Target, a TLDc domain-containing protein from Methylomonas: MPAQAAIIVGGSSLLTETYLSQLENQLGEGPIALTNIFTKSPGATSVDFHNAVDNKGRTFVVMQAAEDNGNTAVIGGYNPESWNSVAHTNPTQQSSFLFNLSNSQFFLQFGAYITLNQSSYGPSFGSGYDIFVDSSLNNGYSYLATYTNTSSGNSIIDGSHYNGVNVSYGAMEVFTISQVPVPGAAWLFGSAILGLLGLKRRG

Starting nanobody: QVQLVESGGGLVQAGGSLRLSCAASGITYPLDIMAWYRQDPGKQRALVARITDFGAAVYDDSVKGRFTISRDNAKNTVHLQMNSLKPEDTAVYYCNAKDLSRGADYWGQGTQVTVSS

Modelled complex:
């Protein structure tokens, strides 16, 4: 059976079929389904973000971002734990990553801090802050630190700005992630094996 | 008006220690990021160490294990403990602080560190 493509429940204005494939491949868990649990509306704040996403399990955060120089990208991060409105979370899993989907770039976790969970922050990652989103959900900063093994402070958007950059955010979406169950192939093998075992025992 | 004032620079022999301090005035809440940069003649300022308001620190590879950055959020001060100093640590050191919600970036006037061999 060919692998199923990733599925989005609840829609997305940011995730193309290509972007979904990149996320699915990077996560490495086989077919996945994404459920949209937050789409930024005009006037939404970090409190609205946290009300929607806290304690919902692991997520992808996906955002349209721009630097003052006009460079733009669809960026985000994988949080393997729940958001929770606590100031800091050091995960028990070292499997977080950030991404720039526009450039097909993925940034693995090298440090312990993965999320900044204060209710006054939007979805924010890393000790640099690698991705920072302020309380308005419209402005922030990028300085790669936890998600790089260098101290150069490159922005996640274009990699050319040492010492970090200010970022403005457009669309913002958060998805929970579930594995798509392996379909009837497992049932077919199980049924066939049980049938064969039954025949031998009777025979 | 936010102002950053550095202190603690000077002349020291190789192997010695210095402690740089920087105080921010004109602000009543913790700045999001405080940092130390260095500038060599003819070069751009380069990060030495930075620390967030929750205490997460990043260091340039050349100073890891020798330098320690720390901050006191109530006083809006940042410190750089510089141990096992080498002649190549000689530079002007600048305090930097960022208020990310306002997009503001503040710099001190610099303090000279000279490490003699």
């Amino acid at each position: 059976m060919p692998a199923q493509a990733a599925i989005i429940v609840g829609g997305s204005s940011l995730l193309t079929e290509t972007y979904l494939s990149q996320l699915e491949n990077q996560l490495g868990e086989g077919p996945i389904a994404l459920t949209n649990i937050f789409t930024k509306s005009p006037g939404a704040t970090s409190v609205d973000f946290h009300n929607a996403v806290d304690n919902k399990g692991r997520t992808f955060v996906v955002m349209q971002a721009a630097e003052d120089n006009g460079n733009t990208a669809v960026i985000g991060g994988y949080n393997p734990e729940s958001w929770n409105s606590v100031a800091h979370t050091n995960p028990t899993q070292q499997s977080s990553f950030l991404f720039n989907l526009s450039n097909s770039q993925f940034f693995l976790q090298f440090g312990a801090y993965i999320t900044l969970n204060q209710s006054s922050y939007g979805p924010s990652f890393g000790s640099g802050y690698d991705i920072f989103v302020d309380s308005s959900l419209n402005n922030g900063y990028s300085y790669l630190a936890t998600y790089t093994n260098t101290s150069s402070g490159n922005s996640i958007i274009d990699g050319s700005h040492y010492n970090g950059v200010n970022v403005s955010y457009g669309a913002m979406e958060v998805f929970t992630i579930s594995q798509v169950p392996v379909p009837g192939a497992a049932w077919l093998f199980g049924s066939a094996i049980l049938g064969l075992l039954g025949l031998k025992r009777r025979g | 008006q936010v102002q950053l004032v550095e202190s603690g620079g000077g002349l020291v022999q190789a192997g010695g220690s210095l402690r740089l301090s920087c105080a921010a005035s004109g602000i009543t809440y913790p700045l999001d990021i405080m940092a130390w940069y260095r500038q060599d003649p003819g070069k751009q300022r380069a990060l030495v160490a930075r620390i967030t308001d929750f205490g997460a620190a990043v260091y340039d590879d050349s100073v890891k294990g020798r330098f320690t950055i720390s901050r006191d959020n109530a006083k809006n001060t940042v410190h750089l403990q510089m141990n096992s100093l080498k002649p190549e640590d000689t530079a002007v050191y600048y305090c930097n602080a960022k208020d990310l919600s306002r997009g503001a970036d503040y710099w001190g006037q610099g303090t000279q560190v000279t490490v003699s061999s």

The site was a tyrosine-rich surface of loops and strands. Target Y129, in a loop, lay against binder I33, T52, F54 and L100 and formed hydrogen bonds with binder D53 and the backbone of D32. On the strands, target F132 and Y141 met CDR3, Y143 met R50 of CDR2, and N163 met the framework's Y37. Numbering runs sequentially along each chain and follows no antibody scheme. All structures and binding outcomes were computed from a model of the interface, not measured.

The first candidate carried K98Y in CDR3 and was predicted to be strongly deleterious. The lysine had rested against target Y141, whereas the tyrosine variant could not be placed reliably on the target. A rigid ring may not fit where a slender, flexible chain had lain. The starting design was retained.

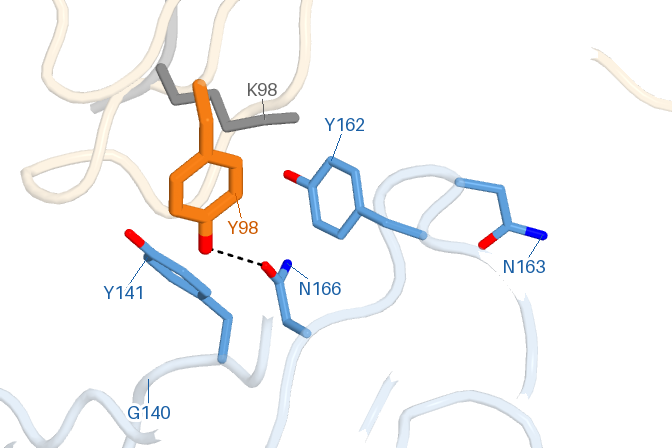
K98Y near target Y141, Y162, N163 and N166, with the old side chain in gray, the new one in orange and target residues in blue. Each close-up shows one of several predicted models, with close polar atoms joined by dashes; a bond that most other predictions lack is treated as absent in the text.

G103A, also in CDR3, was predicted to be neutral. Glycine and alanine both only grazed target N166, so the added methyl group apparently found little to do. The swap was not kept.

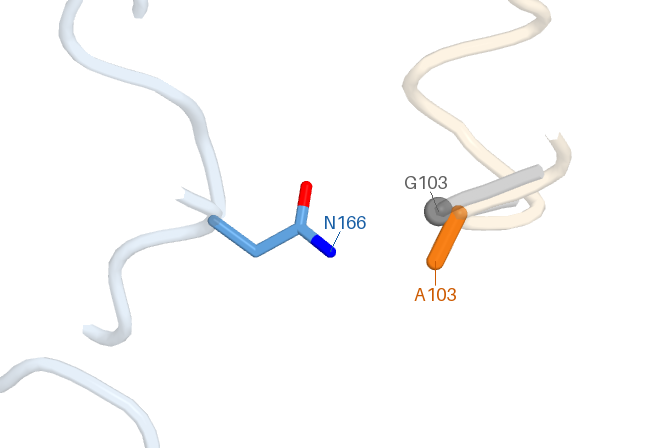
G103A beside target N166.

The CDR3 swap S101N ranked about level with the starting design. Serine had made marginal contact with target D134, and the longer asparagine also brushed F132 and S135. None of these became a firm interaction, which may explain the lack of change. S101 stayed.

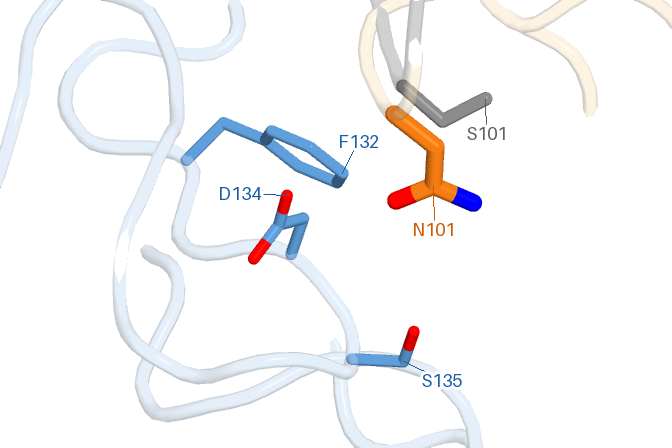
S101N with target F132, D134 and S135.

In CDR2, D53N was predicted to be beneficial and gave the best design so far. Asparagine kept the hydrogen bond to target Y129 and added one to Y121, while neighboring binder F54 gained packing against target Q118 and Y121. An amide can donate as well as accept hydrogen bonds, and that ability or the loss of charge may have let the loop settle nearer the tyrosines.

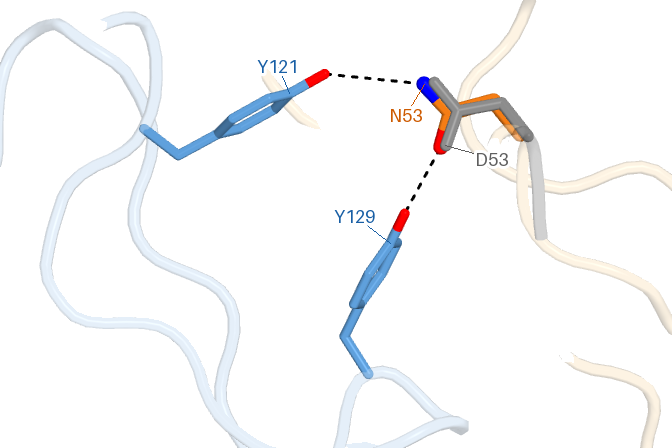
D53N with target Y121 and Y129.

A candidate combining Y29S in CDR1 with N53D and A57T in CDR2 ranked lower and was dropped. Positions 29 and 57 had no consistent contact with the target before or after. With aspartate restored, the hydrogen bond to target Y121 disappeared, along with the packing that binder F54 had just gained. The reversal was therefore the likeliest cause, although the other swaps were not tested separately.

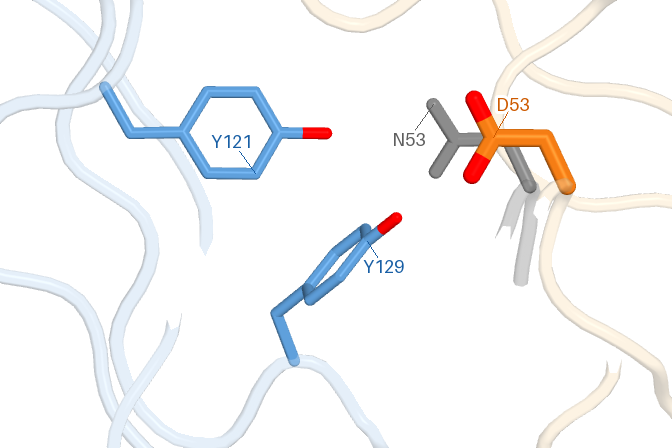
N53D with target Y121 and Y129.

I33F in CDR1, together with S101R and D105Y in CDR3, was predicted to be severely damaging. In the best design so far, binder I33 lay against target Y141, S101 against target D134, and D105 just reached target N163. The candidate had no dependable placement, so its contacts could not be read. All three swaps added bulk and may have crowded the interface, but none could be blamed individually, and none was kept.

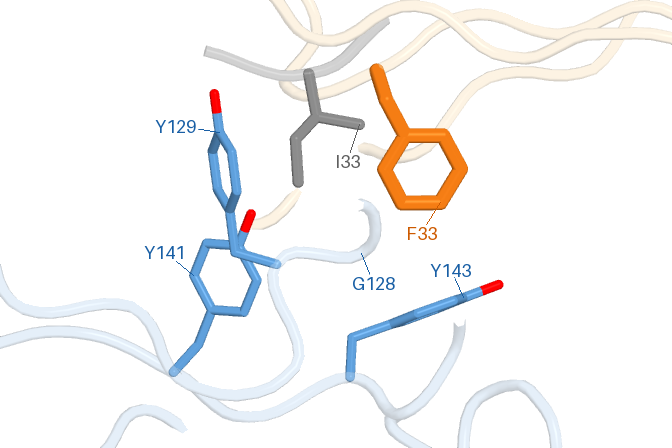
I33F with target G128, Y129, Y141 and Y143.

A56I, in CDR2, was computed to be highly unfavorable. Isoleucine lay against target S127 as alanine had, but binder N53 lost its hydrogen bond to target Y121. A side chain that branches next to the backbone may have pushed the loop out of position. The swap was discarded.

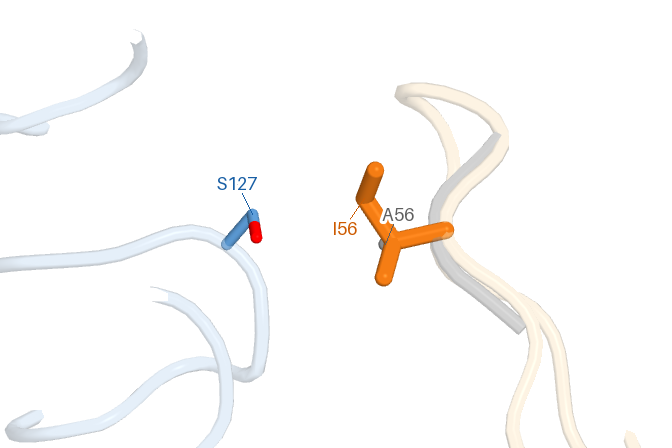
A56I beside target S127, with the old binder laid onto the new pose.

The CDR2 pair F54E and A56L was predicted to be advantageous, and both swaps were carried forward. Phenylalanine had packed against target L116, Q118 and Y121. Glutamate lay against L116, Y121 and Y129 and formed hydrogen bonds with Q118, Y121 and Y129, whose amide and hydroxyl groups are natural donors for a carboxylate. Leucine kept the contact with target S127 and reached Y113. Binder N53, meanwhile, lost its bonds to target Y121 and Y129, so E54 seemed to have taken over that role. Leucine branches farther from the backbone than isoleucine and may have fitted more easily, but the gain could not be assigned to either swap alone.

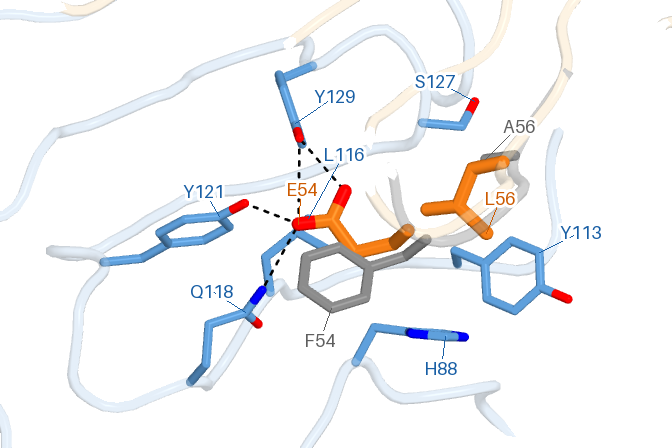
F54E and A56L with target Y113, L116, Q118, Y121, S127 and Y129.

N53I ranked higher and gave the new best design so far. With E54 in place, the asparagine had only skimmed target Y121 and Y129, and isoleucine did the same, so the contacts did not explain the gain. Possibly a nonpolar side chain suited the edge of two aromatic rings better than an amide that no longer bonded to them.

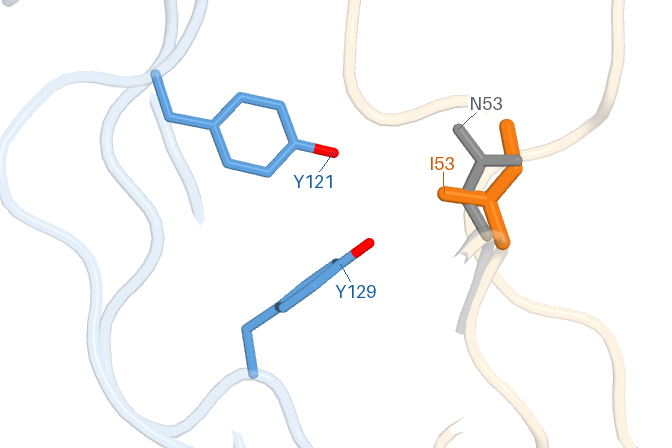
N53I with target Y121 and Y129.

The CDR3 swap D105E was expected to hurt binding. Aspartate had been in glancing contact with target N163, and glutamate, one methylene longer, formed a hydrogen bond with it. The contacts alone would thus have suggested an improvement. The cost of holding a more flexible chain in place may have outweighed the new bond. D105 was retained.

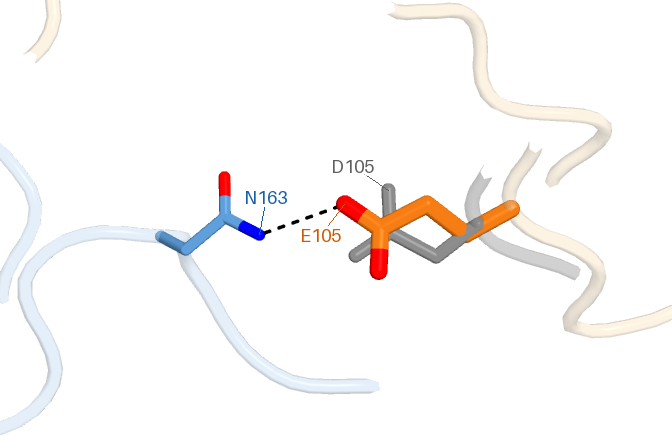
D105E beside target N163.

The next candidate joined I33V in CDR1 to K98A and G103Y in CDR3, and it ranked far lower. Binder I33 had rested on target Y129 and Y141, K98 on target Y141, and G103 had lain at the fringe of target N166. After the swaps, no trustworthy arrangement of the complex emerged. Shortening two side chains may have stripped packing from Y141, and a tyrosine in place of glycine may have crowded or stiffened the loop. These effects could not be separated, and all three swaps were dropped.

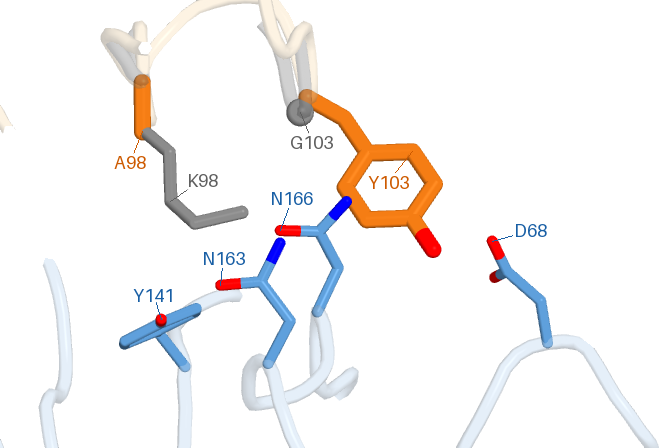
G103Y and K98A near target D68, Y141, N163 and N166, with the variant laid onto the earlier design's pose.

Back in CDR2, L56E was predicted to be strongly deleterious. Glutamate touched target Y113 and S127 as leucine had, and binder R50 gained contact with target G128, but binder E54 lost its packing against target Y129. A second carboxylate so close to E54 may have disturbed that residue, and it found no hydrogen bond of its own on the target to offset any loss of water. Leucine stayed.

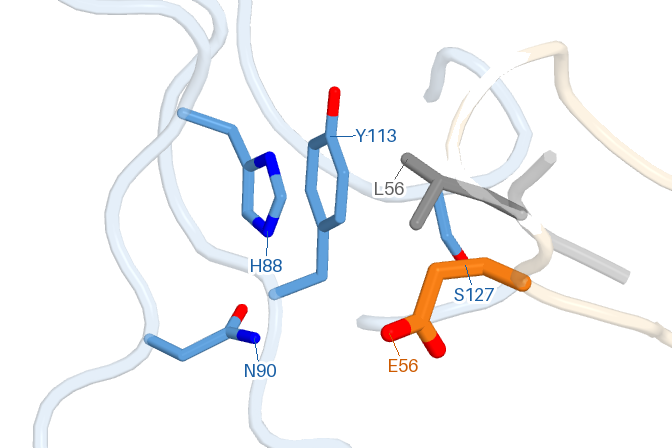
L56E with target H88, N90, Y113 and S127.

L56R in CDR2, combined with L100I and G103V in CDR3, was computed to be very unfavorable. Binder L56 had lain against target Y113 and S127, L100 among the rings of target Y129, F132 and Y141, and G103 just within reach of target N166. The variant could not be positioned with any certainty. It introduced a long charged chain and two residues that branch next to the backbone, any of which might have spoiled the fit. The best design so far was unchanged.

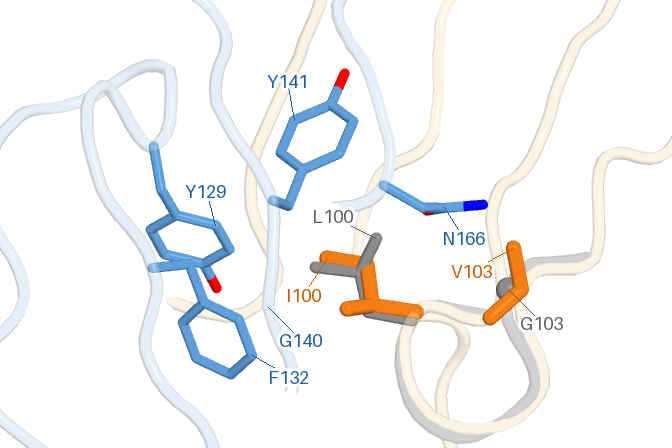
L100I and G103V near target Y129, F132, Y141 and N166, with the variant laid onto the earlier design's pose.

A candidate with R50K and A57T in CDR2 and N96L in CDR3 was expected to help, and all three swaps were kept. Lysine preserved arginine's hydrogen bonds to target Y141 and the backbone of G128, as well as its contact with Y143, and it added packing against G128. Positions 57 and 96 had made no lasting contact before, and now lightly touched target S127 and N163, respectively. The framework contacts changed too. Binder Y37 traded a hydrogen bond to target N163 for one to the backbone of target Y162, and both Y37 and binder W107 came to lie against that tyrosine. This broader engagement may have accounted for the gain, though no single swap could be credited.

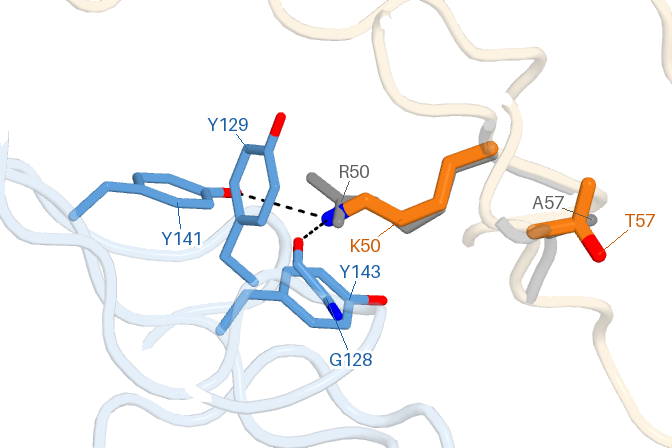
R50K and A57T with target G128, Y129, Y141 and Y143.

The CDR3 pair L100I and G103V, applied to this design, ranked lower and was not kept. Isoleucine retained leucine's contacts with target Y129, F132 and Y141 and added G140. The backbone of binder G103 had by now formed a hydrogen bond to target N166, which valine replaced with simple packing. Elsewhere, binder L47 gained contact with target Y143, and binder K98 and S101 gained hydrogen bonds to target N166 and D134, respectively. Against that, binder Y37 lost its packing against target Y162, and binder V58 came away from target S127 and A145. The two branched residues may have reshaped CDR3 and shifted the nanobody, at a cost the new contacts did not repay. The milder decline hinted that L56R had contributed to the earlier failure with this pair, although the parent designs differed.

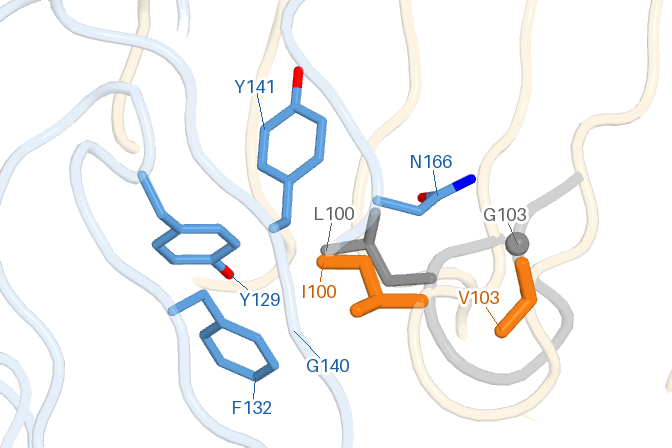
L100I and G103V with target Y129, F132, G140, Y141 and N166.

The best design overall carried R50K, D53I, F54E, A56L, A57T and N96L relative to the start. It ranked far above the starting nanobody, and its interface was predicted with confidence.

Final nanobody: QVQLVESGGGLVQAGGSLRLSCAASGITYPLDIMAWYRQDPGKQRALVAKITIEGLTVYDDSVKGRFTISRDNAKNTVHLQMNSLKPEDTAVYYCLAKDLSRGADYWGQGTQVTVSS

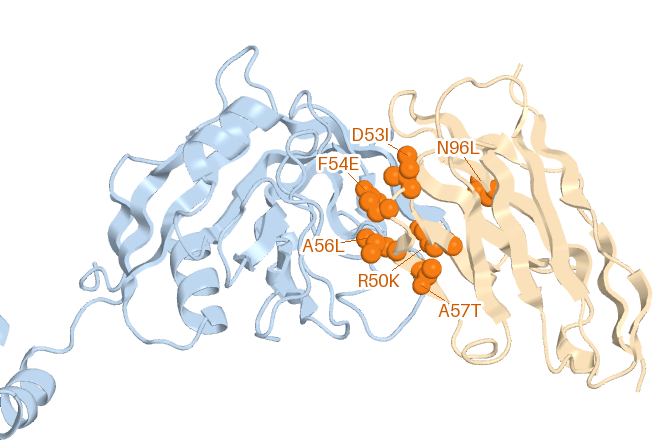
The whole final complex, with the target in pale blue, the binder in pale orange and the side chains that differ from the start as orange spheres.

The predictions favored a binder that met this target's tyrosines with both packing and hydrogen bonds. In CDR2, that meant a glutamate at 54 bonding to target Q118, Y121 and Y129, paired with a leucine at 56 against target S127. An uncharged residue was preferred at 53, with isoleucine ahead of asparagine once E54 supplied the bonds. A long basic side chain at 50, lysine in the final design, reached target G128, Y141 and Y143. Binder I33, T52, K98 and L100 covered the aromatic patch of target Y129, F132 and Y141. At the other end of the site, framework Y37, Q44, R45 and W107 gathered around target Y162, while binder D105 bonded to target N163 and the backbone of binder G103 to target N166.

The predictions disfavored tyrosine at binder position 98, isoleucine or glutamate at 56, aspartate at 53 and the longer acid at 105. Combinations that replaced I33 or L100, or put anything larger than alanine at 103, also fared poorly, though those swaps were never isolated. An extra contact or hydrogen bond did not by itself ensure better predicted binding.